# Designing a minibinder for an AMP-dependent synthetase/ligase domain protein

The surface this binder covers runs across two helices and the neighboring strands and loops of an AMP-dependent synthetase/ligase domain-containing protein from Dactylosporangium. It mixes nonpolar side chains with histidines and arginines. Nothing here is measured at the bench: structures and outcomes alike are computed.

Target sequence: MDTDEVAVVGRGLTEIGLRAGGRVLIMMSGRPEHWLIHSAAVHVGATPVPLRPALSTDQLRLVARHSAAQLLVLEGSAELARWRPVLPGLPSLRRIVLVGEPAPEDLSLATVSLAYVRSAGALARRDDLGRRRSPV

Starting binder, 64 residues in three helices and their loops: MLSREEFYRLLSRIIPDPYDGFFREGGGPHDFPFPPEERAESRALYYAALEFFWERYLKEEKKQ

Predicted starting complex, target first:
């Protein structure tokens, strides 16, 4: 995993609402984006909380109730549908990130793609570094 | 109200221990992709998450 990409994604996560000390729930299959999101969260001082896939609704509620999560990172719309009845239990949640699909149009929450997160981080990174402040 | 041990047992079915068999072998696309050199840090985060969830569970069960 590219160290620059971890930092870019980490800044993107901050731009969409993740704060240091915050928690990110991650539920997806074994794919490279899992480690990327995990590492990016750690990079910005947040705590990633990976979840096993294929959890029951009651298990999702248990996690949601006690996580204080600010972000929920999912593979795609199938996982989002499983979380939809649970979302009221996540009062601190700021965004949902989908890594395997574009954000769906049917948004009751502000759901974004990983591509969006990368773009937000790239812009913020240039502002932070000064010597890397150049137009893209 | 659950004991800490019972609560951790429930959470262990939800939050994978990086050293759990779920991540131990190439079981297909569902393997958690922790590099071996990162497993100790990931496990420390795992235990911190369990404790955080427990503390919040206790607060809610006390009913302010």
């Amino acid at each position: 995993m590219d160290t620059d990409e971890v930092a870019v994604v980490g800044r993107g996560l901050t731009e969409i609402g993740l704060r240091a000390g915050g928690r990110v729930l991650i539920m997806m299959s074994g794919r490279p984006e899992h480690w990327l999101i995990h590492s990016a969260a750690v990079h910005v001082g947040a705590t990633p909380v990976p979840l096993r896939p294929a959890l029951s609704t009651d298990q999702l509620r248990l996690v949601a109730r006690h996580s204080a999560a600010q972000l929920l990172v999912l593979e795609g719309s199938a996982e989002l549908a499983r979380w939809r009845p649970v979302l009221p239990g996540l009062p601190s949640l700021r965004r949902i990130v989908l890594v395997g699909e574009p954000a769906p149009e049917d948004l009751s929450l502000a759901t974004v793609s990983l591509a969006y997160v990368r773009s937000a981080g790239a812009l913020a990174r240039r502002d932070d570094l000064g010597r890397r402040r150049s137009p893209v | 109200m659950l004991s800490r041990e019972e609560f951790y047992r429930l959470l262990s079915r939800i939050i994978p221990d990086p050293y759990d068999g779920f991540f131990r072998e190439g079981g297909g696309p569902h393997d958690f992709p922790f590099p071996p050199e990162e497993r100790a840090e990931s496990r420390a985060l795992y235990y911190a998450a369990l404790e955080f969830f427990w503390e919040r569970y206790l607060k809610e069960e006390k009913k302010q």

Each variant is compared with the baseline, the best design up to that point.

## His30→Pro and Arg56→Asn

What happens with proline in a binder loop and a shorter polar side chain in helix 3?

Prediction: The pair is neutral, and the baseline stays. Binder His30 only grazes target Gly30, and proline makes no lasting contact. Like arginine, Asn56 rests against target His66 and hydrogen-bonds to its backbone, though it no longer reaches target Ala68. Keeping that bond may explain the tolerance.

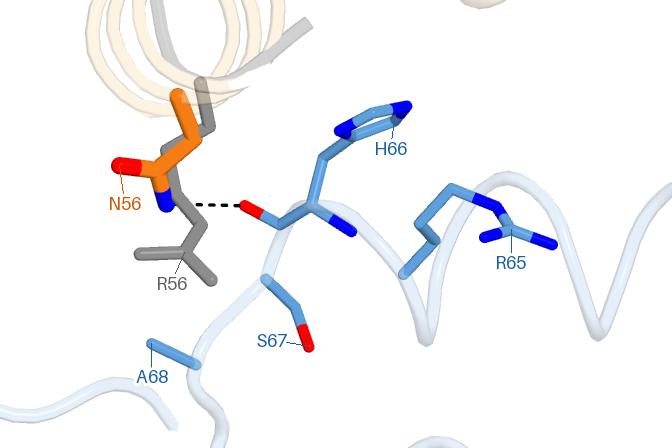
Arg56→Asn near target His66 and Ala68, with the old side chain gray, the new one orange and target residues blue. Throughout, dashed lines are the polar contacts of just the one model drawn; the description keeps to bonds found in a majority of the models.

## Glu25→Asp and Ser42→Ala

How does the binder fare with a shorter acid in helix 2 and alanine in helix 3?

Prediction: Binding is predicted to be stronger, and this variant becomes the baseline. Neither acid at binder position 25 holds a target contact. Ser42 brushes target Trp35 and His38, and alanine brushes only His38. These contacts do not explain the gain, although alanine generally suits a helix better than serine.

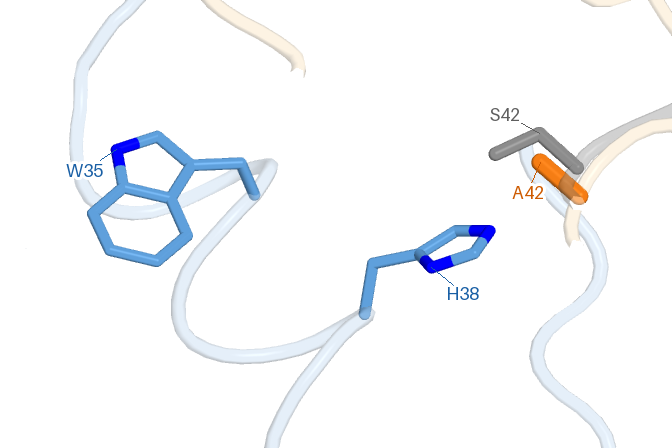
Ser42→Ala beside target Trp35 and His38.

## Pro33→Gln and Glu60→Asp

What follows from replacing a loop proline and shortening an acid in helix 3?

Prediction: The variant ranks about level, so neither edit is kept. Binder position 33 loses a faint touch on target Trp35. Asp60 still lies against target His66 and trades glutamate's salt bridge with target Arg65 for a hydrogen bond to that histidine, perhaps an even exchange.

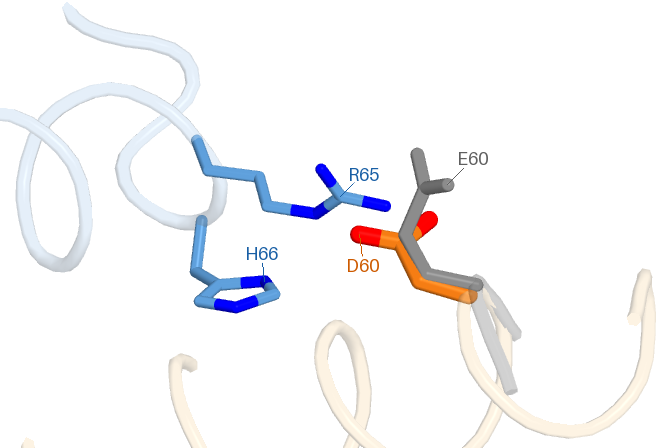
Glu60→Asp with target Arg65 and His66.

## Phe32→Leu and Phe52→His

What if leucine and histidine replace phenylalanines in a loop and helix 3?

Prediction: Predicted binding is essentially unchanged, as is the baseline. Binder position 32 shifts from target Trp35 to His34 and Pro50. Binder Phe52 covers target Arg23, Ser67 and Ala68. Histidine gives up Ala68 but hydrogen-bonds to Arg23 and the Ser67 backbone, so a polar ring seems acceptable here.

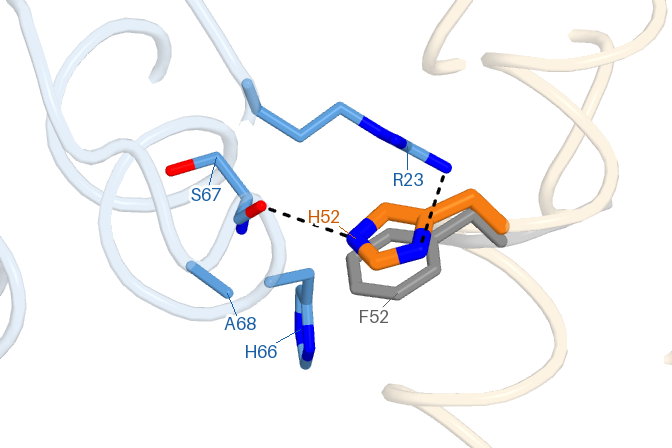
Phe52→His among target Arg23, Ser67 and Ala68.

## Gly26→Leu

What does adding a nonpolar side chain to helix 2 do?

Prediction: The edit is predicted to be beneficial and joins the baseline. Glycine has no stable contact, whereas leucine settles against target Gly30, whose lack of a side chain leaves the backbone accessible. Binder Phe22 also meets target Pro53, while binder Glu60 leaves target His66. Better coverage of the target's loops probably helps, and leucine may also steady the helix.

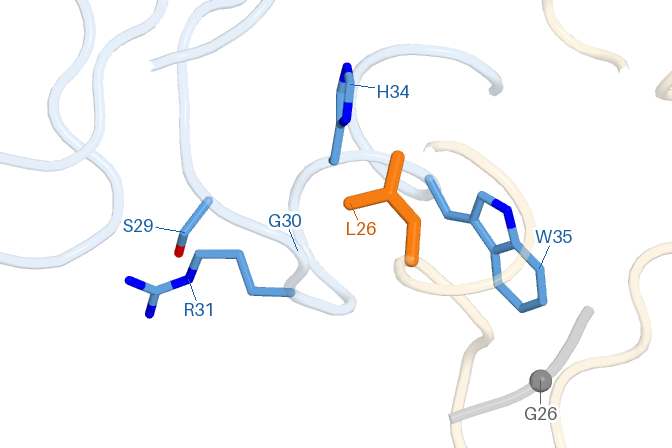
Gly26→Leu near target Ser29, Gly30 and Arg31, with the old binder laid onto the new pose.

## Phe52→Gln

How does a flexible amide compare with this helix 3 ring?

Prediction: It ranks lower and is dropped. Glutamine touches and hydrogen-bonds to target Arg23 but loses target Ser67 and Ala68. Binder Ser12 also loses its backbone hydrogen bond to target Arg52. Histidine retains Ser67 in the earlier variant, which suggests that a ring spans this patch better.

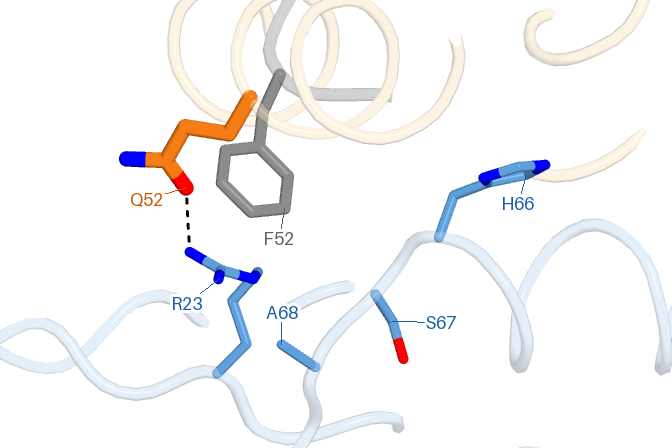
Phe52→Gln near target Arg23, Ser67 and Ala68.

## Leu26→Ala and Phe53→Val

What happens when nonpolar side chains shrink in helices 2 and 3?

Prediction: The variant comes out far behind, and the baseline stands. Binder Leu26 covers target Gly30, and Phe53 lies among target Val49, Val63, His66 and Ser67. With both trimmed, the binder cannot be placed reliably, so its new contacts are unknown. Lost nonpolar surface is a plausible cause, but neither edit can be singled out.

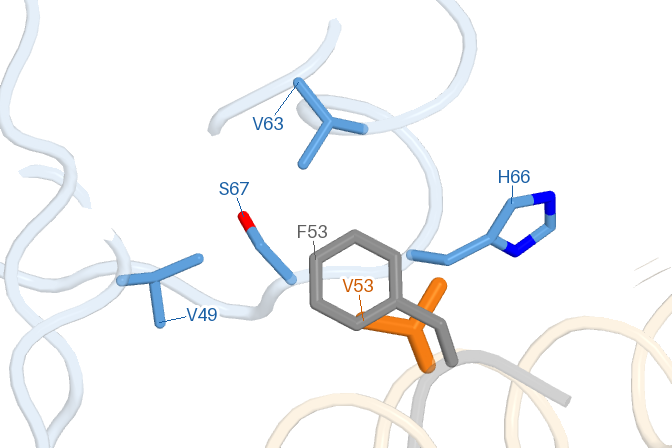
Phe53→Val with target Val49, Val63, His66 and Ser67.

## Gly28→Phe and Glu38→Gln

What comes of an aromatic loop residue and an uncharged amide in helix 3?

Prediction: Predicted binding is weaker, and both edits are discarded. Neither original residue has a persistent contact in this baseline. Binder Phe28 reaches target Gly30, and Gln38 skims target Trp35 and Ser39. Meanwhile, the salt bridge to target Arg52 passes from binder Asp20 to Asp25, and binder Phe22 leaves target Pro53. The rearrangement may cost more than the new contacts supply.

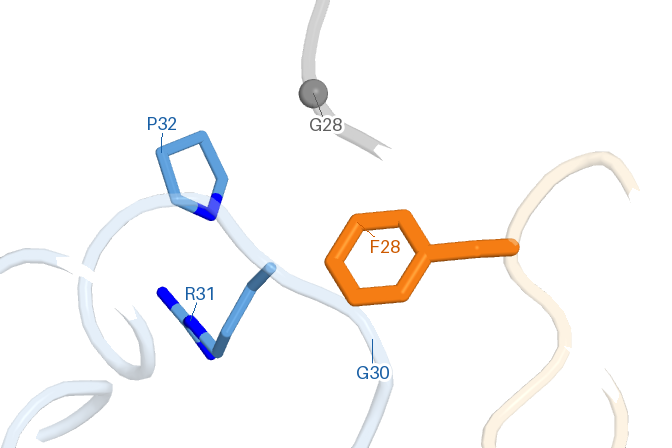
Gly28→Phe near target Gly30, Arg31 and Pro32, with the old binder laid onto the new pose.

## Phe34→Ile and Tyr57→Ser

How does removing rings from a loop and helix 3 affect the design?

Prediction: The pair is deleterious in the model and is not kept. Binder Ile34 preserves phenylalanine's contact with target Trp35, but Ser57 hardly reaches target His66, which tyrosine lies against. Uncovering that histidine is a likely cost, though isoleucine may also suit tryptophan less well than a ring does.

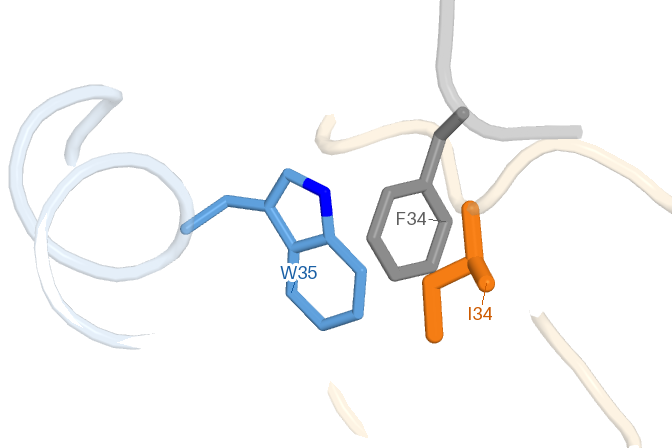
Phe34→Ile beside target Trp35.

## Arg13→Tyr and Arg56→Met

What if arginines in helices 1 and 3 give way to uncharged residues?

Prediction: The variant ranks lower, leaving the baseline in place. Binder Tyr13 turns arginine's glancing contacts with target Arg52 and Leu55 into firmer ones and adds a backbone hydrogen bond to Arg52, but binder Ser12 loses its own. Met56 still touches target His66, without the hydrogen bond or the Ala68 contact. Asparagine keeps that bond and is tolerated, so its loss may matter.

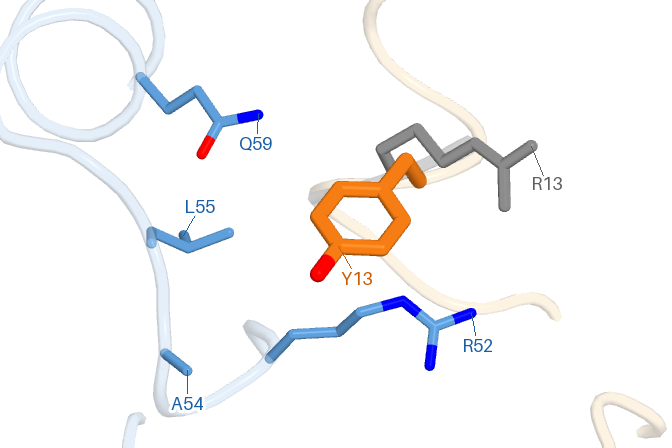
Arg13→Tyr near target Arg52, Leu55 and Gln59.

## Phe53→Tyr

What does an added hydroxyl do to this helix 3 ring?

Prediction: It comes out behind, and phenylalanine stays. Tyrosine hydrogen-bonds to the backbone of target Val63 but loses target Val49. Elsewhere, binder Phe52 leaves target Ala68, and binder Asp20 loses its salt bridge to target Arg52. A longer, polar-tipped ring may fit poorly beside the target's valines.

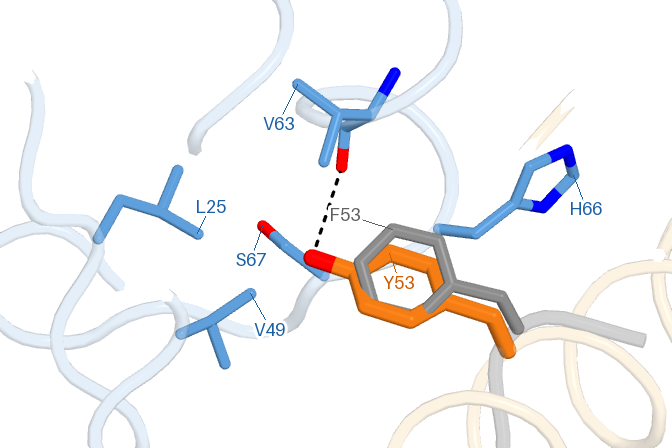
Phe53→Tyr among target Val49, Val63, His66 and Ser67.

## Ile15→Val and Glu41→Asp

What is the effect of removing one carbon each from a loop residue and a helix 3 acid?

Prediction: Predicted binding weakens, so the baseline holds. Binder Val15 still meets target Val49, while Asp41 loses glutamate's light touch on target Val42. Binder Phe53 also parts from Val49, and binder Ser12 loses its backbone bond to target Arg52. The fit may loosen, and aspartate's poorer helix-forming tendency could contribute.

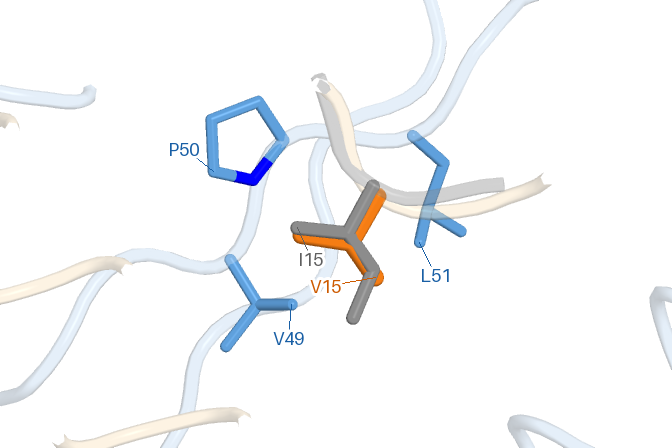
Ile15→Val beside target Val49, Pro50 and Leu51.

## Pro33→Lys and Phe53→Ile

How does a loop lysine combine with a branched side chain in helix 3?

Prediction: Predicted binding is much stronger, and both edits enter the baseline. Binder Lys33 loses proline's slight touch on target Trp35, and Ile53 keeps only His66 of phenylalanine's target partners. Elsewhere, binder Leu10 meets target Leu62, Phe23 reaches target Gly30, and Phe22 moves from target Pro53 to Pro50. The binder may be seating itself better, despite losing the salt bridge from its Asp20 to target Arg52.

Neither edit can take the credit alone. Smaller size is no sure explanation either, since valine at position 53 fares badly when paired with Leu26→Ala.

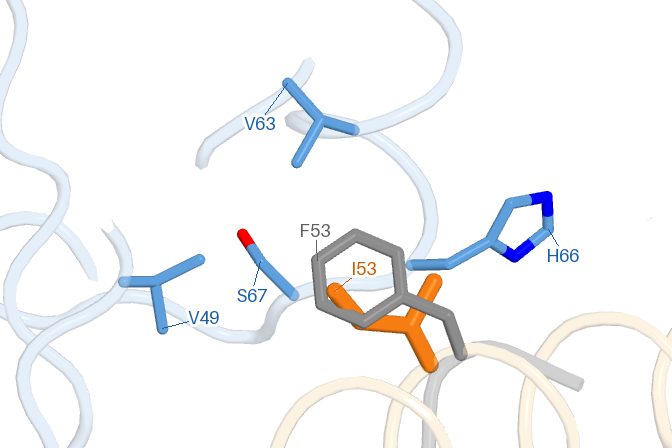
Phe53→Ile with target Val49, Val63, His66 and Ser67.

## Pro29→Ser and Glu38→Phe

What happens with serine in a loop and a ring in place of a helix 3 acid?

Prediction: The variant ranks far lower and is set aside. Binder Ser29 loses proline's marginal contact with target Gly30. In this baseline, binder Glu38 both leans on target Trp35 and hydrogen-bonds to it, and phenylalanine cannot make that bond. Binder Phe23 also leaves target Gly30 and Trp35, suggesting wider disruption.

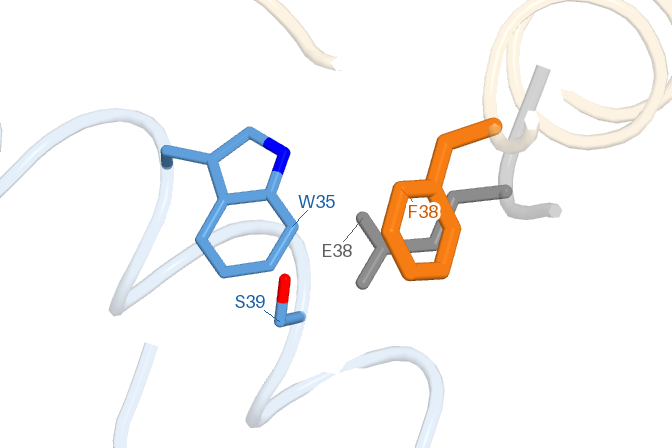
Glu38→Phe beside target Trp35 and Ser39.

## Glu38→Gln

What does removing this helix 3 charge do on its own?

Prediction: The edit is predicted to be deleterious, so glutamate remains. Glutamine keeps both the contact and the hydrogen bond with target Trp35, so the contacts do not account for the drop. A charged carboxylate may simply accept the tryptophan's hydrogen bond better.

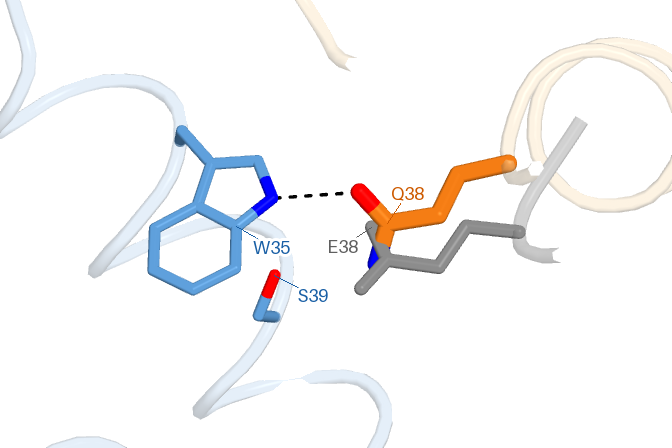
Glu38→Gln beside target Trp35 and Ser39.

## Pro29→Glu and Phe52→Asp

How do added acids in a loop and helix 3 fare?

Prediction: They come out far behind and are not carried forward. Binder Glu29 makes no lasting contact where proline brushes target Gly30. Asp52 forms a salt bridge with target Arg23 but, like glutamine, abandons target Ser67 and Ala68. Binder Phe23 and Leu26 also lose target Trp35 and Ser29, respectively. Charge pairing seems a poor substitute for the ring, though the loop edit may share the blame.

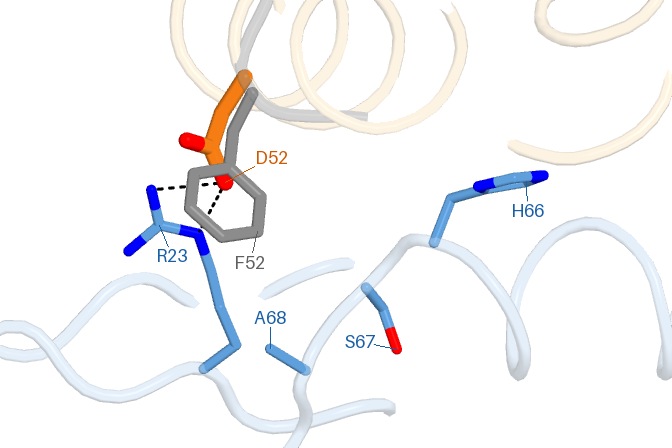
Phe52→Asp near target Arg23, Ser67 and Ala68.

## Glu38→Met and Arg56→Trp

What follows when both charged helix 3 residues become hydrophobic?

Prediction: Predicted binding is far weaker, and the baseline is retained. No dependable placement of the binder emerges, so new contacts cannot be read. The edits remove the side chains that hydrogen-bond to target Trp35 and the target His66 backbone, which may explain the result. Tryptophan's bulk could also interfere.

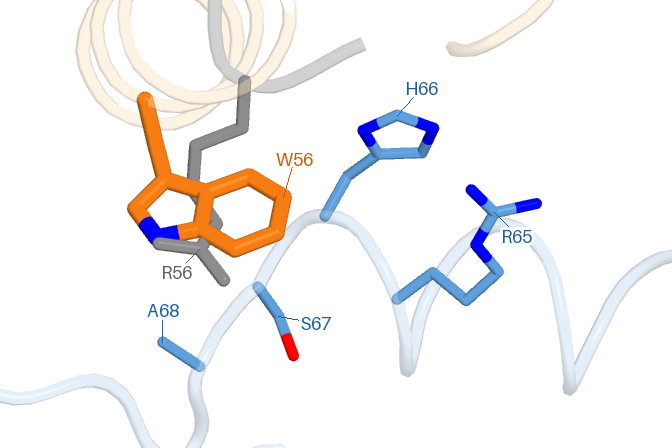
Arg56→Trp near target His66, Ser67 and Ala68.

## The resulting design

The best design is the Pro33→Lys and Phe53→Ile variant, which also carries Glu25→Asp, Gly26→Leu and Ser42→Ala. It ranks far above the start, and its interface is predicted with confidence.

Final sequence: MLSREEFYRLLSRIIPDPYDGFFRDLGGPHDFKFPPEERAEARALYYAALEFIWERYLKEEKKQ

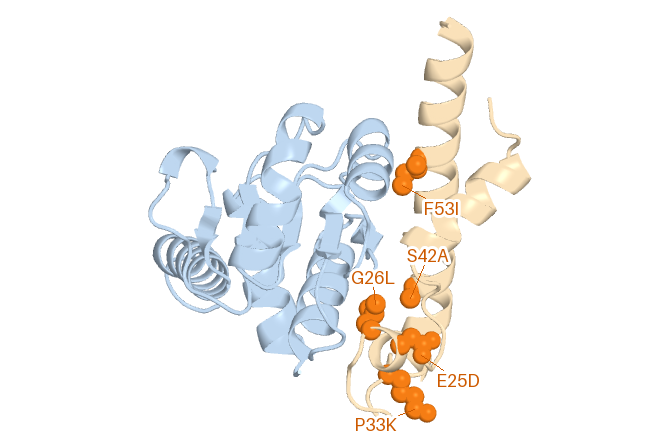
The whole final complex, with the target pale blue, the binder pale orange and side chains that differ from the start as orange spheres.

## What this target wants from a binder

The predictions favor broad nonpolar coverage supported by well-placed hydrogen bonds. Binder residues 12 to 14 bond through their backbone to target Arg52, with Ile15 and Pro16 covering the adjoining stretch from target Val49 onward. Binder Phe7 and Leu10 meet target Leu62. Leucine at binder position 26 suits the target's Gly30 loop, while binder Phe23, Phe32 and Phe34 gather around target Trp35. That tryptophan favors glutamate at binder position 38, even over glutamine.

Around target His66, the favored arrangement has binder Ile53 (tested only with Lys33), Tyr57 and a hydrogen-bond donor at position 56, arginine or asparagine. Binder position 52 appears to need a ring spanning target Arg23 and Ser67.

The predictions argue against tyrosine at binder position 53, glutamine or aspartate at 52, and hydrophobic replacements at 38 or 56, though several of these lessons rest on paired edits. They give little reason to trade nonpolar coverage for a new hydrogen bond or salt bridge.